Fitting a helical minibinder to the laminin G-like domain of CELSR3

A protein surface that mixes oily and polar groups asks two things of a binder at once. Exposed aromatic rings need a close-fitting nonpolar cover, while the charges and backbone groups beside them need either new partners or continued access to water. The strands and loops at this site, on a laminin G-like domain of human cadherin EGF LAG seven-pass G-type receptor 3 (CELSR3), posed that problem for a 69-residue minibinder. All structures and binding effects described here were computed, and none is an experimental result.

Target sequence: PHHFRGNGTLSWNFGSDMAVSVPWYLGLAFRTRATQGVLMQVQAGPHSTLLCQLDRGLLSVTVTRGSGRASHLLLDQVTVSDGRWHDLRLELQEEPGGRRGHHVLMVSLDFSLFQDTMAVGSELQGLKVKQLHVGGLPPGSAEEAPQGLVGCIQGVWLGSTPSGSPALLPPSHRVNAEPGC

Starting binder: MKLSKKQRKRLNKSFAEFALIALTNDPDKFVLGSRDLFEASGMDIFDVIDEALKDYPPEDAEAVKKLFQ

In the starting model, two binder helices gathered around the target's F111. Helix 1 also ran past target S112 and L113, while helix 2 reached target R84 and W85. Each trial altered the parent sequence, meaning the best binder so far, and was ranked against it.

1. D36E lengthened an acidic side chain on helix 2 by one carbon. The aspartate had rested against target R84 and W85 and made a hydrogen bond to the W85 backbone. The variant was predicted to bind far more weakly, and it could not be placed reliably on the target. Since the charge was unchanged, geometry was the likely cause: a backbone group offers little flexibility to accommodate a longer partner.

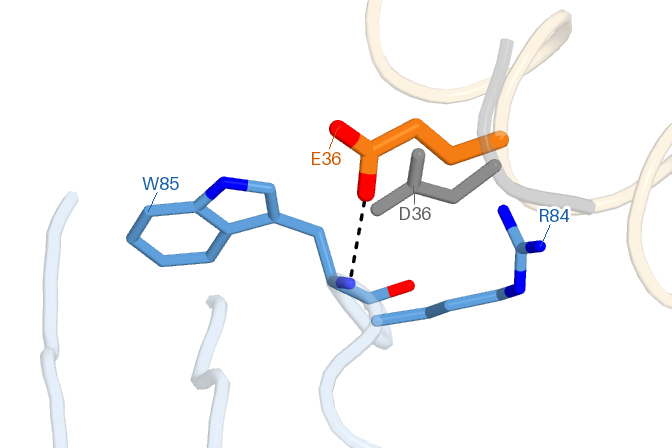
D36E beside target R84 and W85, with the old side chain in gray, the new one in orange and target residues in blue. Here and below, any dashes link polar atoms that lie close in one sampled model; the text goes by what most predictions agree on, which may be fewer bonds.

2. F18E put an acid on helix 1 where a ring had contacted target R89 and F111, and G33V enlarged a helix 2 glycine that only grazed target W85 and F111. The pair ranked far lower. No dependable binding arrangement emerged. A charge next to the target's F111 may have been costly to shield from water, though this trial alone could not separate the two changes.

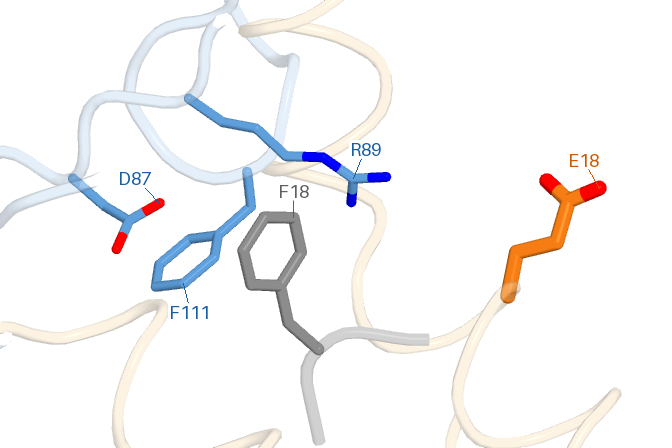
F18E near target D87, R89 and F111, with the variant laid onto the parent's pose.

3. F18Q replaced the same ring, beside target R89 and F111, with a neutral amide, while D28E extended a helix 2 residue that scarcely reached target Q154. Together they were predicted to strengthen binding greatly, and both entered the parent sequence. Binder Q18 kept the contact with target F111 but not R89, and E28 now lay against target Q154. Binder L32 also gained contact with Q154, as did S34 with F111. A slimmer residue at 18, a longer one at 28, or both may have let helix 2 settle more closely.

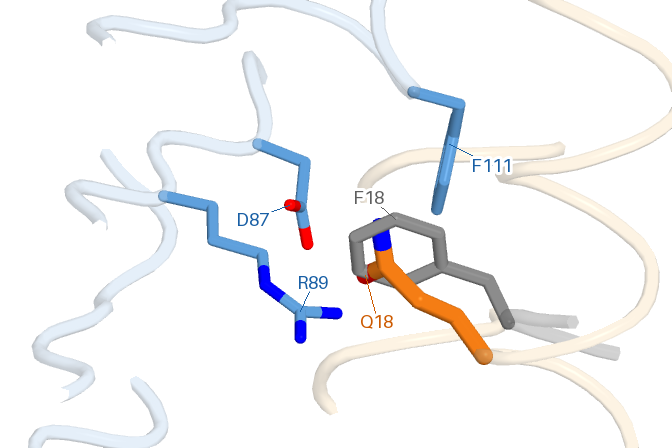
F18Q with target D87, R89 and F111.

4. R10V and K29Y replaced two positive residues. On helix 1, R10 had hydrogen-bonded to the backbone of target S112 and L113 and touched S112 and Q115. On helix 2, K29 had lain along target L28, A29 and G155 and formed a salt bridge with D87. The combination was computed to be highly unfavorable, leaving the binder's position uncertain. Valine cannot make side-chain hydrogen bonds and tyrosine carries no positive charge, so either loss could have mattered.

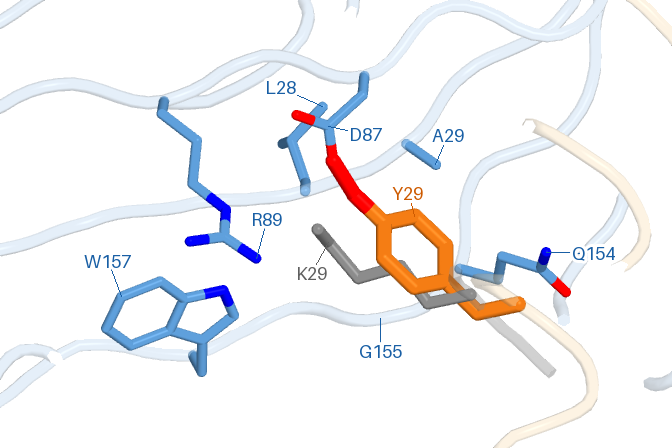
K29Y among target residues including L28, A29, D87 and G155.

5. L11F enlarged a helix 1 leucine touching target F111, K29V shortened the lysine paired with target D87, and D36P replaced the aspartate at target R84 and W85. This variant ranked far below the parent sequence and gave no trustworthy complex to inspect. Proline tends to disrupt helices and would remove the aspartate's hydrogen bond, making it a plausible contributor among the three.

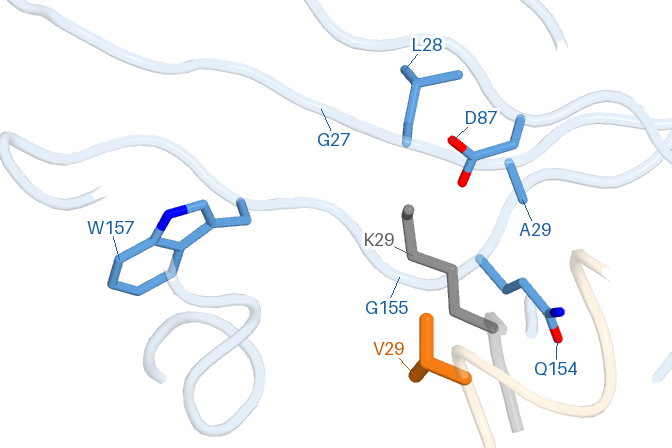
K29V and nearby target residues, including A29, D87, Q154 and G155.

6. L3H changed a leucine in the binder's opening loop that leaned on target L113. R10L removed the arginine bonded to the backbone of target S112 and L113. Much weaker binding was predicted, with no well-defined placement. Both changes affected the same stretch of target, so a poorer nonpolar contact may have compounded the loss of hydrogen bonds.

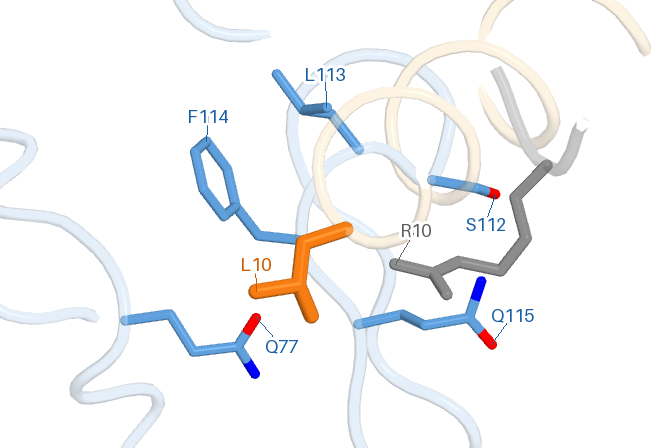
R10L near target S112, L113, F114 and Q115, with the variant superimposed on the parent's pose.

7. D26N, K29Q and L32A altered helix 2 and the loop before it. Binder D26 had hydrogen-bonded to target Q154, K29 had paired with target D87, and L32 had covered target W85 and Q154. The set was predicted to weaken binding sharply. N26 had no stable contact, Q29 made a hydrogen bond to D87 in place of the salt bridge, and A32 kept only W85. Binder N25 also lost its bond to the target's S163 backbone. The penalty probably reflected several losses in one neighborhood.

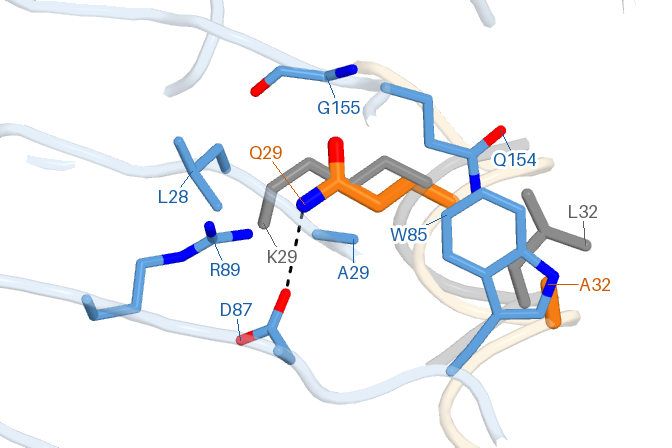
K29Q and L32A with target residues including A29, W85, D87 and Q154.

8. S14K replaced a small helix 1 residue hydrogen-bonded to target S112 and the F111 backbone. With it came E28Q, at the contact with target Q154, and D36E, beside target R84 and W85. The result ranked far lower, and its bound structure was unresolved. D36E had been damaging alone and may have been enough here, so little could be concluded about its companions.

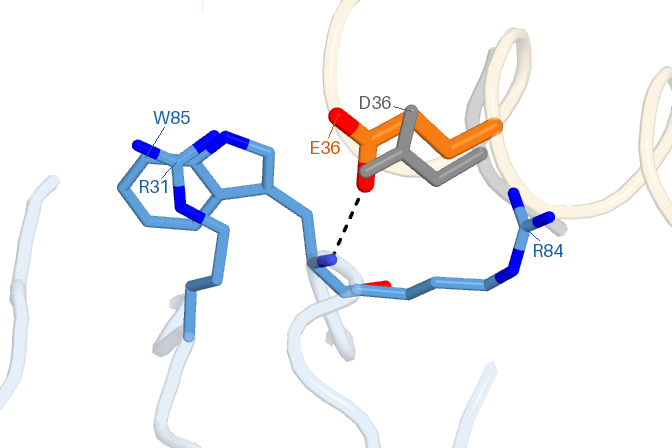
D36E with target R31, R84 and W85.

9. G33V was made alone, at the helix 2 glycine that lightly brushed target W85 and F111. The variant was predicted to bind more tightly and became the parent sequence. Valine nestled against target W85, H86, D87 and F111, apparently filling space that glycine had left empty. Nearby, binder K29 traded target L28 for Q154, while binder L32 and S34 lost their respective contacts with Q154 and F111. This pointed toward F18E as the trouble in trial 2, although the surrounding sequence had since changed.

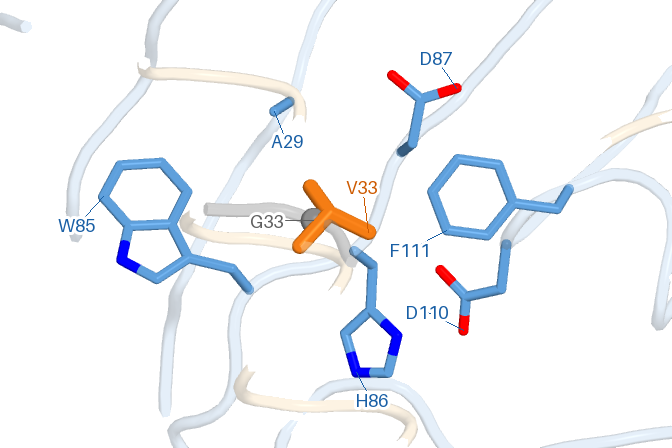
G33V facing target residues including W85, H86, D87 and F111.

10. S14Y placed a large ring where serine had touched target F111 and hydrogen-bonded to its backbone and to S112. The change was computed to be unfavorable. Tyrosine contacted target R89, F111 and S112, and binder Q7 reached target L113, but both serine hydrogen bonds disappeared. The added surface seemingly did not make up for a small hydroxyl group fitted close to the target loop.

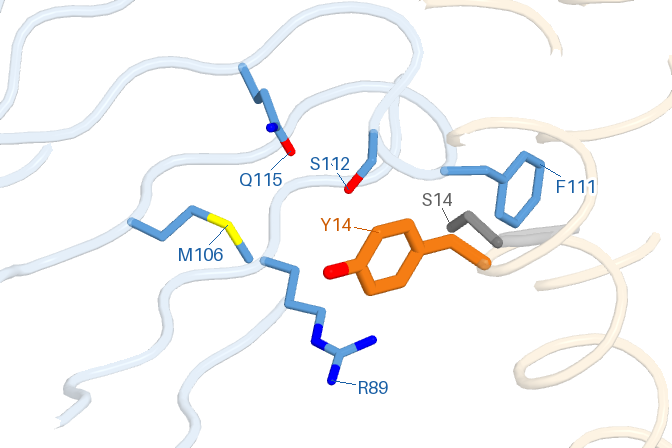
S14Y with target R89, M106, F111, S112 and Q115.

11. L3I reshaped the loop residue on target L113, L32H put a polar ring in place of the leucine on target W85, and S41L replaced a helix 2 serine with no consistent target contact. The trio ranked higher and was carried forward. H32 stayed against W85 and added a hydrogen bond to target Q154. I3 kept its contact with L113, which L41 only just reached. Binder M1 also met target F114, and binder Q7 touched L113 and bonded to its backbone. Histidine plausibly suited a spot between an aromatic ring and an amide, but its contribution was not isolated.

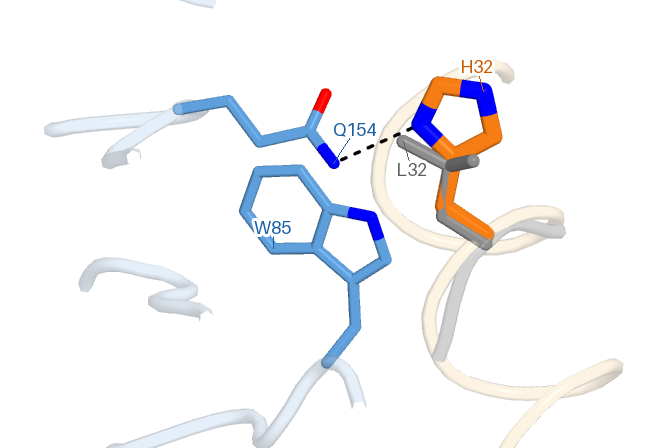
L32H with target W85 and Q154.

12. R10S shortened the arginine bonded to the backbone of target S112 and L113. F15L replaced a helix 1 ring lying on target F111, and S34I enlarged a helix 2 residue at the fringe of F111. Predicted binding was far weaker. L15 and I34 both contacted F111, and binder V33 gained contact with target W85, but S10 made no lasting contact. Binder Q7 also let go of L113, as did L11 of F111. The new nonpolar contacts apparently could not offset a loosened helix 1.

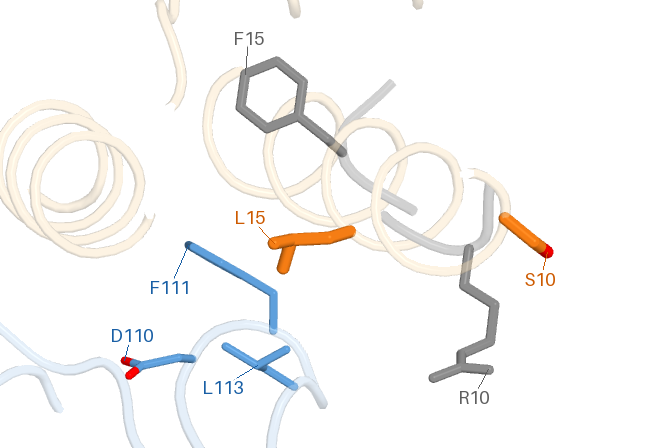
R10S and F15L near target D110, F111 and L113, with the old binder laid onto the new pose.

13. I21Q changed a helix 1 residue touching target S163, K29Q replaced the lysine along target A29, Q154 and G155, and V33Y enlarged the valine against target H86, D87 and F111. The variant ranked much lower. Q21 still touched S163, Q29 bonded to the G155 backbone, and Y33 met W85, D87 and F111. Binder Q18 and F38 gained contacts, but hydrogen bonds from binder N25 to target S163 and from binder H32 to target Q154 vanished. Tyrosine may have been too bulky, though the contacts did not clearly explain so large a drop.

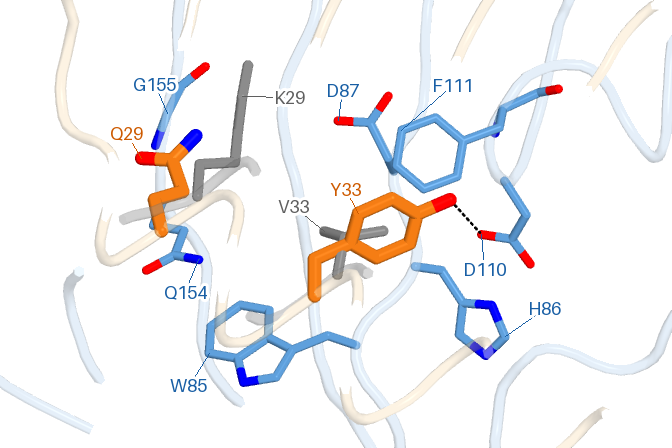
V33Y and K29Q among target residues including W85, D87, F111, Q154 and G155.

14. F15I and F30Y altered two rings on target F111, one from each helix, while D36L replaced the aspartate hydrogen-bonded at target R84 and W85. These changes were computed to be strongly unfavorable. I15 and Y30 still contacted F111, but L36 made no hydrogen bonds and hardly reached W85. Binder V33 and S34 gained contacts, while L11, N25 and K29 lost some. Removing the polar anchor at 36 was a likely cause, in keeping with that position's sensitivity in trial 1.

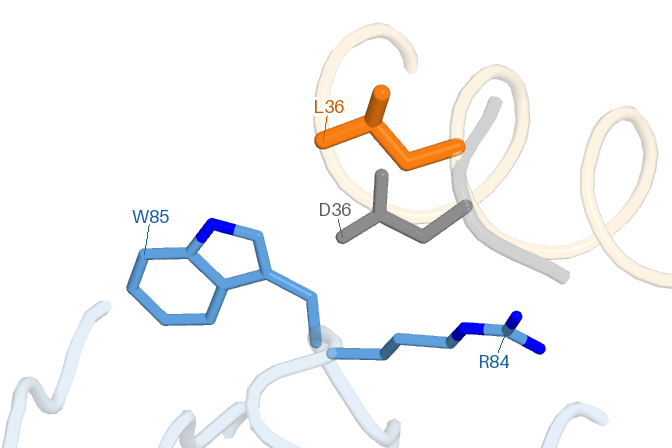
D36L beside target R84 and W85.

15. R10V removed the arginine at the backbone of target S112 and L113, F15V shrank the ring on target F111, and D36W put a bulky ring where aspartate had held target R84 and W85. The binder was predicted to bind far more weakly, and no reliable complex was obtained. Losing hydrogen-bonding groups on both helices offered a reasonable explanation, without singling out any one change.

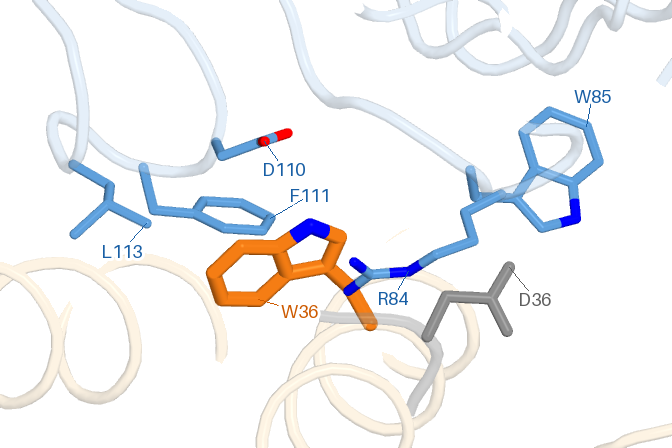
D36W with target R84, W85, D110, F111 and L113.

16. Q7L replaced a helix 1 glutamine that touched target L113 and hydrogen-bonded to its backbone. The variant ranked about the same, so the parent sequence was kept. Leucine only skimmed L113, while binder S14 regained a hydrogen bond to the target's F111 backbone. Either that gain balanced the loss, or the glutamine's bond had been worth little.

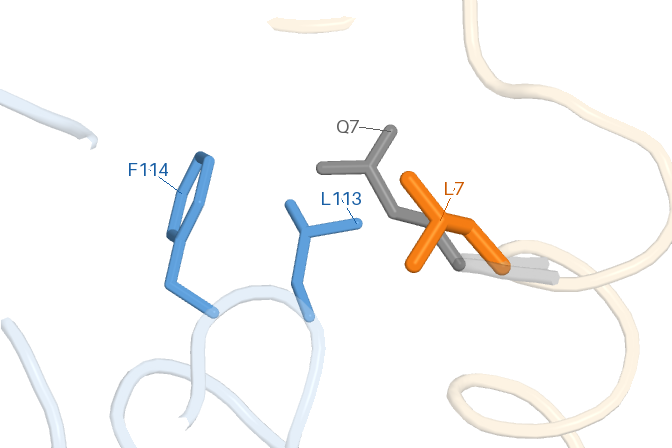
Q7L beside target L113 and F114.

The best design overall came from trial 11. It carried L3I, F18Q, D28E, L32H, G33V and S41L, had a confidently modelled interface, and was predicted to bind far more tightly than the start.

Final binder: MKISKKQRKRLNKSFAEQALIALTNDPEKFVHVSRDLFEALGMDIFDVIDEALKDYPPEDAEAVKKLFQ

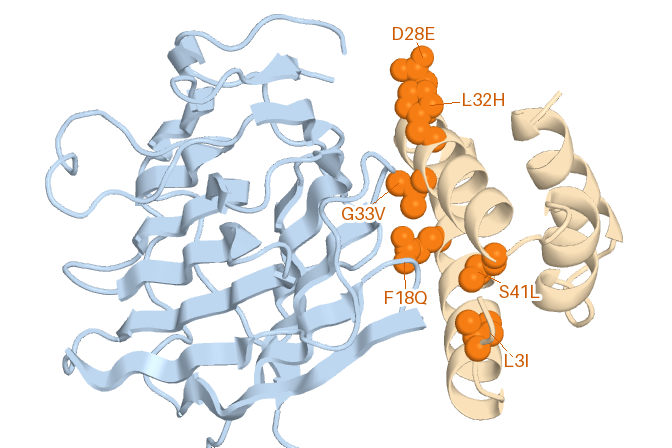
The final complex, with the target in pale blue, the binder in pale orange and side chains that differ from the start as orange spheres.

The predictions favored a snug, largely nonpolar enclosure for the target's F111, built from binder L11, F15, F30, V33 and L37, with S14 and Q18 as neutral polar neighbors. Single changes supported valine over glycine at 33 and serine over tyrosine at 14. Glutamine at 18, glutamate at 28 and histidine at 32 (the last two facing target Q154), and isoleucine at 3 against target L113, were favored only as parts of combinations.

Around that core, the predictions favored keeping well-placed polar groups. The clearest was aspartate at binder position 36, against target R84 and W85, where even glutamate ranked far lower. Arginine at 10, reaching the backbone of target S112 and L113, and lysine at 29, along target A29, Q154 and G155, also appeared important, although they were only replaced alongside other changes. The rankings argued against removing these anchors or adding bulk at 14 and, more tentatively, against an acid at 18 or a large ring at 33.